# A minibinder against fatty acyl-CoA reductase wat

The target is Trichonephila fatty acyl-CoA reductase wat, possibly a single domain of it: MSDEQKESIKVARGRVKASLTRLENGVDNLNLKNEILIRLQILQELIADFERLDAELRAEESEIVDFEKRYFDLKLKFKDKIDKVIDASCSINVGGQNISIALSKE

The starting design is an 87-residue minibinder: MDRLIREFQEFLRIIEERDDLTFPEVRRELRELLREVRRSGSDEEIAEAFERLLRHYDDGDNYEYFRERLINYLEYFIKYLEEERAS

A model of the two together, with the target as the first chain:
């Protein structure tokens, strides 16, 4: 692989990292289920793109371990936000019955 | 779920504490763990994620790189399962 090809891959990898940063910075402001799900789908695309690009580089230049750690941490945050949105919706829909308890048993 | 969490935690402990393991040994033990995951009726996402990780490496690859990724996967799924239990 030429130096020019390697530099192009590093630039593309950097863009994926920037996209992950944008998702990380925005997660606390998400309150709608559909917006959370869309961003979770984007997150899945980012890890796939990062892994593909990173695999073209030498092991000492790889950042997959650090990127995957950030990916997993953010994925857990999205899961927590989705769970909270579902719990709040179920509590409202029951007219005083606490279906949230029944859902948490599953 | 409590049993599966304990098995993941024990595997993580072994991977972190021992530096004399080889990739074939760890692959074998991980696949045994994944059989327990499938038998428990857990979400296929868990087993598929580890299988995808395994497909990236062969016996000639850098084990330490695989090990570091494996640790991240184990830590994530332990937290994931703990949150499922608590919700």
């Amino acid at each position: 692989m030429s130096d020019e090809q390697k530099e192009s891959i590093k630039v593309a990898r950097g863009r994926v990292k920037a996209s992950l940063t944008r998702l990380e910075n925005g997660v606390d402001n998400l309150n709608l289920k559909n917006e959370i799900l869309i961003r979770l789908q984007i997150l899945q695309e980012l890890i796939a793109d990062f892994e593909r690009l990173d695999a073209e580089l030498r092991a000492e230049e790889s950042e997959i371990v650090d990127f995957e750690k950030r990916y997993f941490d953010l994925k857990l945050k999205f899961k927590d936000k989705i769970d909270k949105v579902i719990d709040a919706s179920c509590s409202i829909n029951v007219g005083g019955q606490n279906i949230s308890i029944a859902l948490s048993k599953e | 779920m409590d049993r599966l969490i304990r098995e993941f935690q024990e595997f993580l402990r072994i991977i972190e504490e021992r530096d004399d393991l080889t990739f074939p040994e760890v692959r074998r033990e991980l696949r045994e763990l994944l059989r327990e995951v499938r038998r428990s009726g857990s979400d296929e996402e868990i087993a598929e994620a580890f299988e995808r990780l395994l497909r990236h490496y062969d016996d000639g690859d850098n084990y330490e790189y695989f090990r570091e990724r494996l640790i991240n996967y184990l830590e994530y799924f332990i937290k994931y399962l703990e949150e499922e239990r608590a919700s």

The site is a helical surface where target I64, V65, F72 and L76 lie among charged residues, including E51, E68, K69, K79 and D80. The binder meets it mainly with helix 4, helped by helix 3. All structures, and all verdicts on binding, are computed rather than measured.

Each variant is built on, and compared with, the current lead, initially the starting design. Mutations always refer to the binder.

## Helices 3 and 4 opposite target E51, E68 and F72

Y73→N with E84→Y brings a large drop in predicted affinity. In the lead, Y73 hydrogen-bonds to target E68 and lies against E68 and F72, while E84 forms a salt bridge with target K79. Asparagine may be too short and tyrosine lacks the charge, but the variant cannot be docked reliably, so the cause is uncertain.

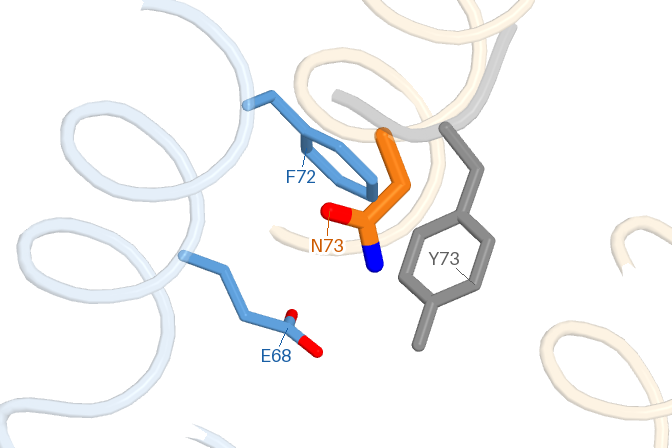
Y73→N near target E68 and F72, overlaid on the earlier pose, with the old side chain gray, the new one orange and target residues blue. These views use one predicted model apiece and draw its polar contacts as dashes; the text counts only contacts that most of the models share.

The H56→K variant is judged a better binder in the model. On helix 3, histidine hydrogen-bonds to target E51; lysine keeps touching that residue and makes a salt bridge. A full positive charge probably suits the carboxylate better. This becomes the current lead.

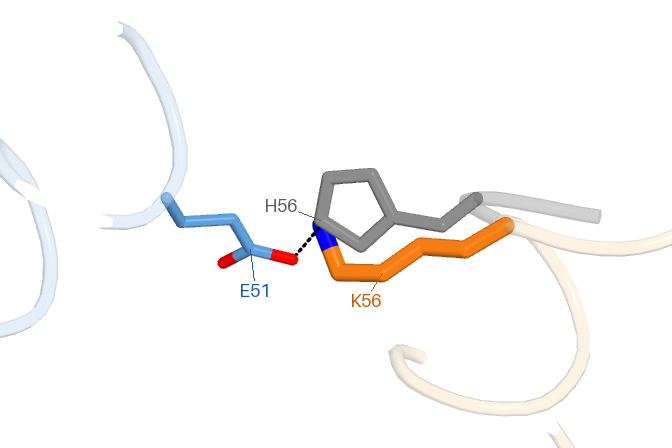
H56→K beside target E51.

Y73→Q with Y80→V leaves predicted binding about the same. Glutamine preserves the hydrogen bond to target E68 and the contact with F72, and valine, like tyrosine, rests against target K79. Binder Y65 and R69 pick up contacts, while E84 loses its salt bridge. Neither ring seems essential, but the lead stays.

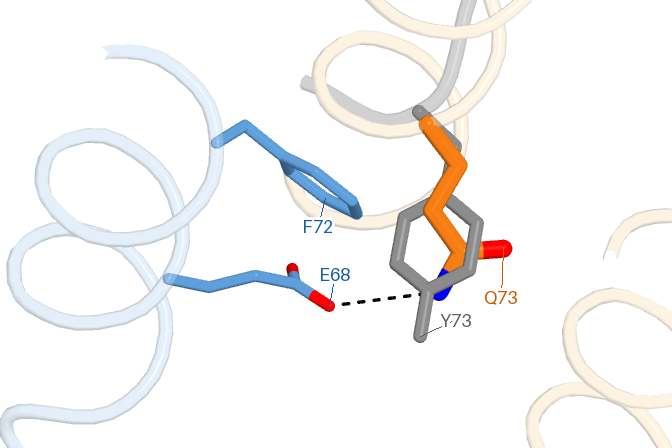
Y73→Q with target E68 and F72.

So does N72→I change anything? It is predicted to bind about as well as the lead. Asparagine hydrogen-bonds to the backbone of target V65 and touches K69 and F72. Isoleucine gives up the bond but packs against all three, perhaps an even trade. N72 stays.

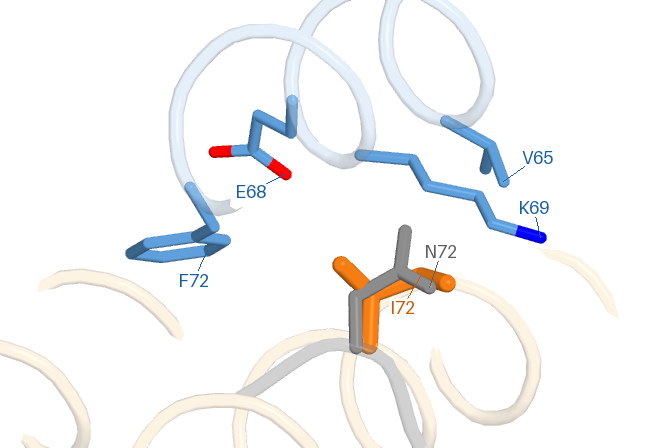
N72→I among target V65, E68, K69 and F72.

## Along helix 4, from target V65 to D80

After E68→R and R69→L, predicted affinity is far lower. R69 bridges two target carboxylates, E51 and E68, and lies against I64. Leucine can form neither salt bridge and touches V65 instead. Position 68 loses its own contact with target V65, and the binder sits differently. The lost bridges are a plausible cause, though this pair cannot establish that.

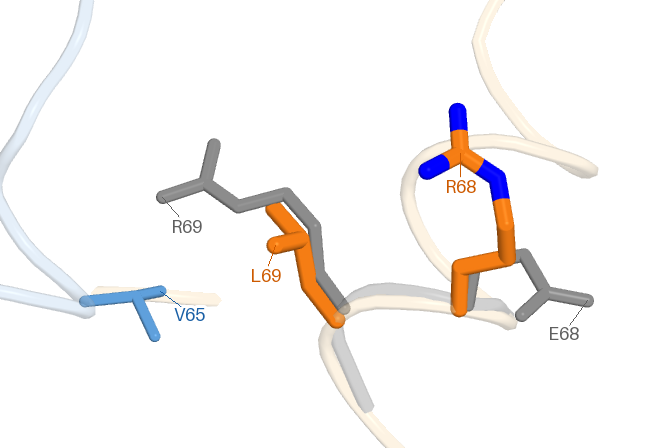
R69→L and E68→R near target V65, with the old binder overlaid on the new pose.

There is reason to expect stronger binding from Y76→F with E83→R. Phenylalanine keeps tyrosine's contacts with target F72, K75 and L76. Glutamate at 83 pairs with target K79 but sits near the like charges of target D80 and D83. Arginine instead forms a salt bridge with D80 and lies along L76, K79 and D80. Relieved repulsion and added packing could explain the gain, although neither mutation is isolated. Both join the lead.

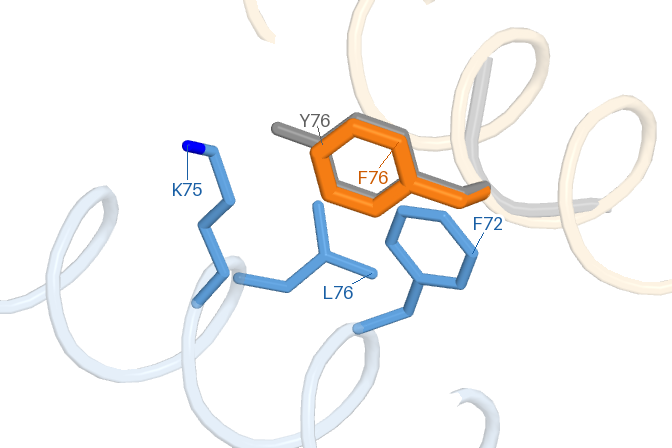
Y76→F against target F72, K75 and L76.

R67→K registers no real change in predicted affinity. Neither side chain makes lasting contact with the target, and the charge is conserved. The lead keeps R67.

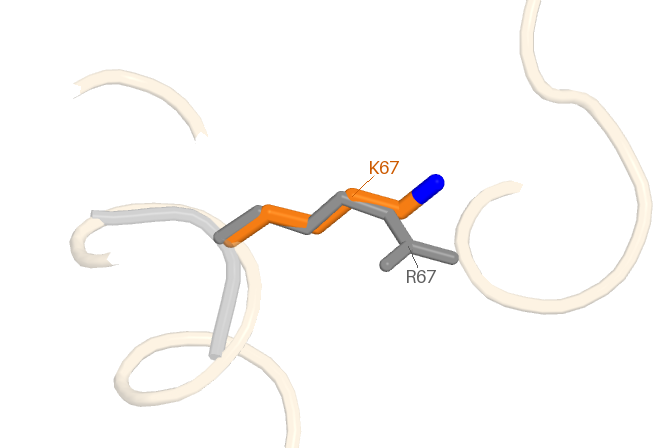
R67→K, with no target residue near enough to draw.

The variant combining Y65→G and E68→R is predicted to bind better. Glycine gives up tyrosine's packing against target A59 and only grazes V65. Arginine retains glutamate's contact with V65 and adds a salt bridge to target D66. The charge reversal suits this acidic neighbor, but removing the ring may also contribute. Both mutations are carried forward.

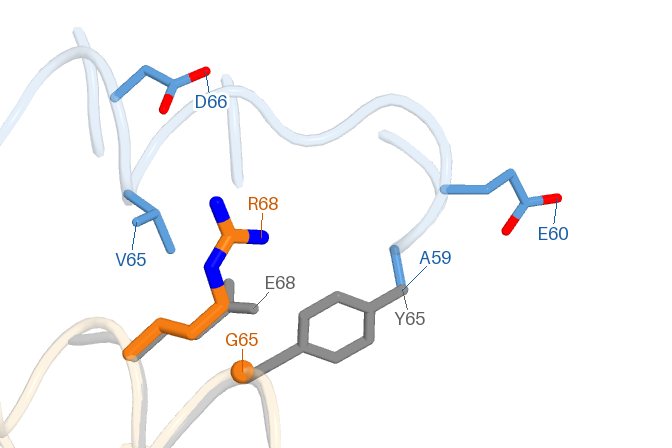
E68→R and Y65→G near target A59, E60, V65 and D66.

## Position 69 and helix 3

R69→M greatly weakens modelled binding. Methionine is long and flexible but uncharged: the bridges to target E51 and E68 disappear, the side chain moves from I64 to V65, and the binder adopts another pose. This single mutation suggests that arginine's paired salt bridges hold the binder in position.

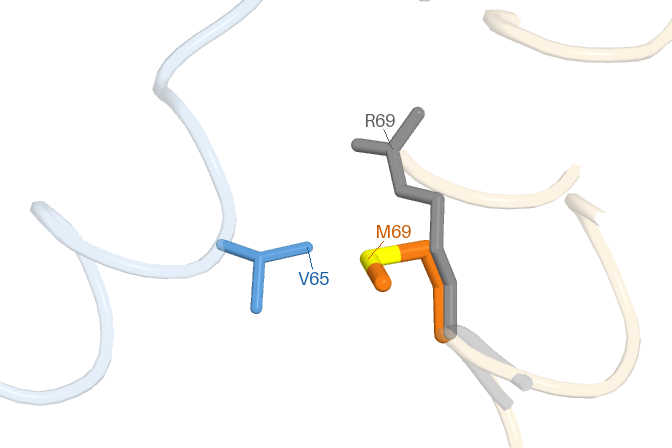
R69→M near target V65, with the old binder overlaid on the new pose.

So, A49→Q with R69→M versus the lead: the variant is expected to bind much more weakly. A49, on helix 3, has no stable target contact, and no dependable pose emerges for the variant. Losing R69 is enough to account for this, and glutamine offers no apparent rescue.

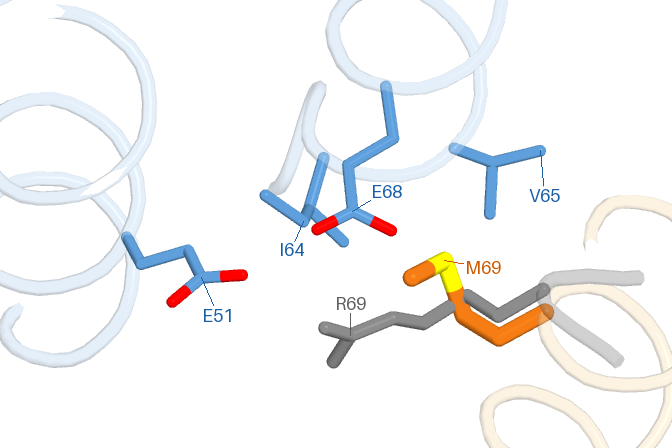
R69→M with target E51, I64, V65 and E68.

After E45→L and R69→F, computed affinity is far lower. E45 pairs with target K75 in the starting design but has no persistent contact in the lead. The variant's placement is uncertain, so its contacts cannot be read. An aromatic ring presumably cannot replace arginine's charge between target E51 and E68.

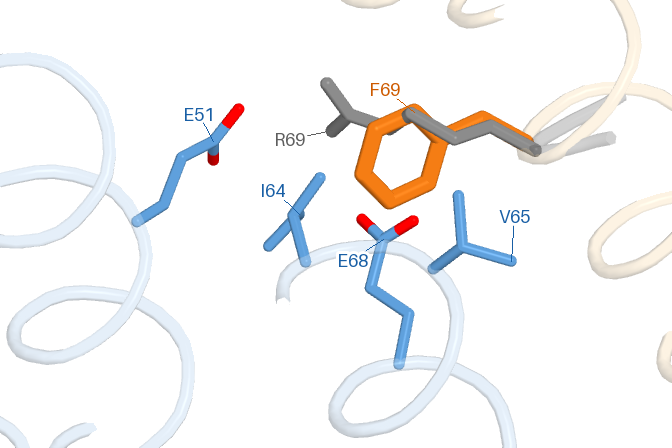
R69→F overlaid on the earlier pose, near target E51, I64, V65 and E68.

## The flanks and center of the interface

R68→Q with R83→K is expected to make binding neither stronger nor weaker, and is not kept. The pose shifts, but lysine reproduces arginine's contacts with target L76, K79 and D80, salt bridge included. Glutamine still touches target V65 but loses the bridge to D66. That bridge therefore looks dispensable, and may not explain the earlier gain.

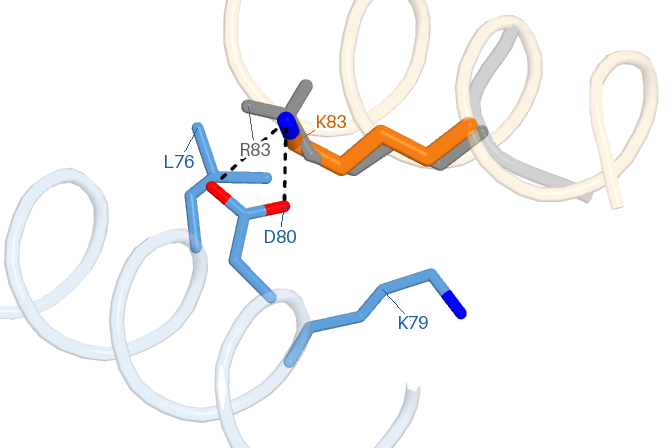
R83→K with target L76, K79 and D80.

K56→R with E84→D gives a drop in predicted affinity. Arginine keeps lysine's salt bridge to target E51, whereas aspartate, one carbon shorter than glutamate, no longer holds target K79. Binder R68 loses its bridge to target D66, and R83 trades packing on L76 and D80 for a bridge to target D83. The contacts point toward position 84 without isolating it.

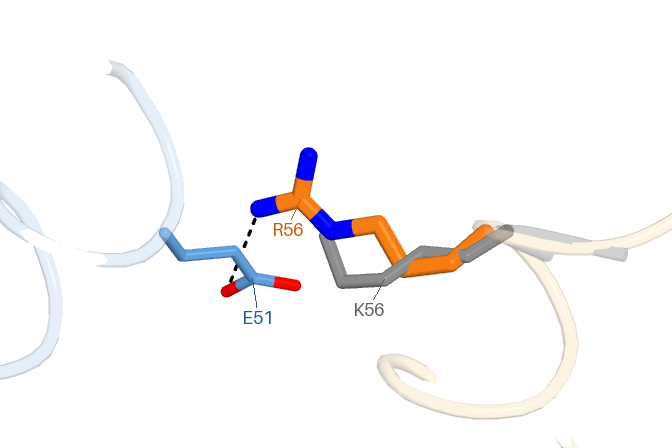
K56→R beside target E51.

The R83→N variant is judged a worse binder in the model. Arginine stretches across target L76, K79 and D80; the short, neutral asparagine merely brushes L76. Binder R68 also loses its bridge to target D66, and E84 its packing against K79. Lost reach, lost charge or both could be responsible.

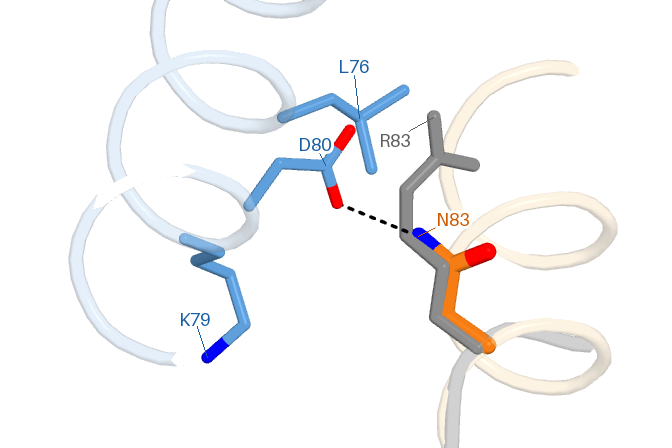
R83→N near target L76, K79 and D80.

Y73→M with R83→M leaves predicted binding roughly unchanged, with a shifted pose. M73 keeps the contact with target F72 but drops those with E68, including the hydrogen bond. M83 still lies against target K79 and D80, without a salt bridge. Set beside asparagine, this suggests that length matters more than charge at 83. The lead stays.

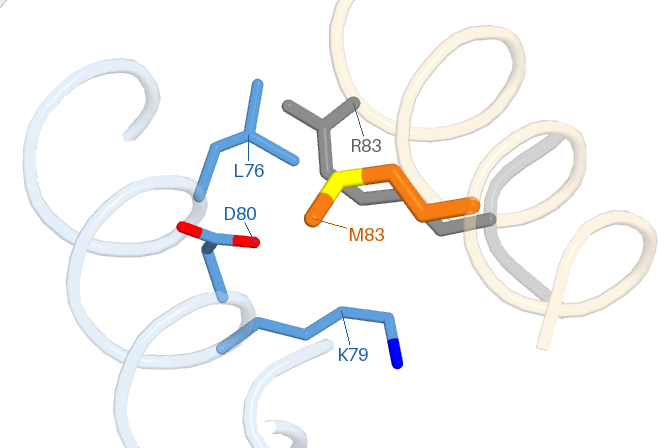
R83→M with target L76, K79 and D80.

Next, G65→H versus the lead: they are predicted to bind about equally. Where glycine hardly reaches target V65, histidine hydrogen-bonds to target S62, and the pose shifts. The new bond brings no evident benefit, so G65 stays.

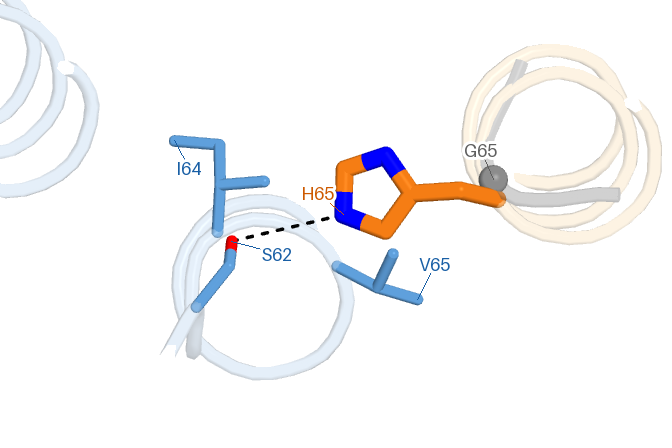
G65→H near target S62, I64 and V65.

After Y80→Q and E84→S, modelled affinity is lower. Y80 and E84 both lie against target K79. Glutamine makes only glancing contact with L76 and K79, and serine loses both the packing and the salt bridge. The binder shifts, and R83 again swaps packing on L76 and D80 for a bridge to target D83. A loosened hold around K79 is a likely explanation.

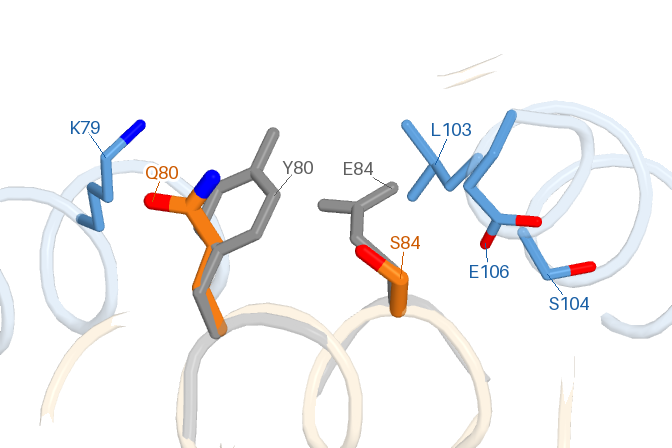
Y80→Q and E84→S near target K79, L103, S104 and E106, with the old binder overlaid on the new pose.

R69→M with F76→Y is expected to make binding much weaker. Methionine touches target I64 and V65 but supplies neither of arginine's salt bridges. Tyrosine keeps target F72 and L76 but loses K75. As the pose shifts, binder K56 lets go of target E51, and E84 stops packing against K79. Since R69→M alone is so costly, this says little about tyrosine.

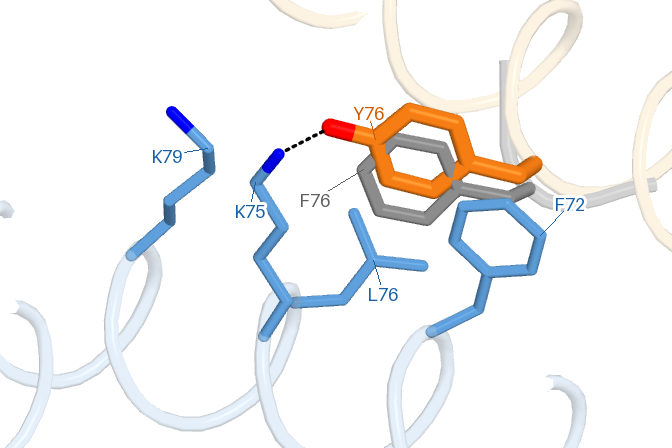
F76→Y with target F72, K75, L76 and K79.

## What the target asks of a binder

The best design carries H56→K, Y65→G, E68→R, Y76→F and E83→R. It is predicted to bind far better than the start, with a confidently modelled interface.

Its sequence is: MDRLIREFQEFLRIIEERDDLTFPEVRRELRELLREVRRSGSDEEIAEAFERLLRKYDDGDNYEGFRRRLINYLEFFIKYLERERAS

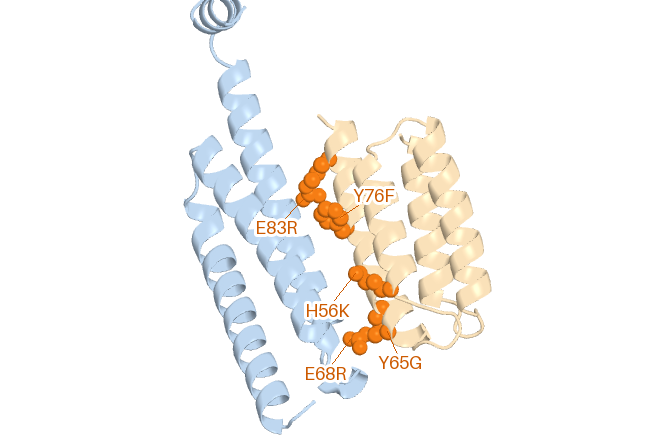
The final complex, with the target pale blue, the binder pale orange and side chains that differ from the start as orange spheres.

Above all, the predictions favor arginine at binder position 69, bridging target E51 and E68, with lysine at 56 also engaging E51. In the middle they favor packing against target F72 and L76, supplied by F76 and by positions 72 and 73, which accept either polar or nonpolar side chains of suitable size.

Toward the end of helix 4, they favor a long side chain at 83 (arginine, lysine or methionine), tyrosine or valine at 80, and glutamate at 84 against target K79. Every variant replacing E84 fares worse, though always alongside another mutation. Positions 65, 67 and 68 appear more forgiving, with glycine at 65 and arginine at 68 favored as a pair over the starting residues.

The changes to avoid, by these predictions, are a hydrophobic replacement for R69, a short side chain at 83, and mutations that strip away the contacts around target K79.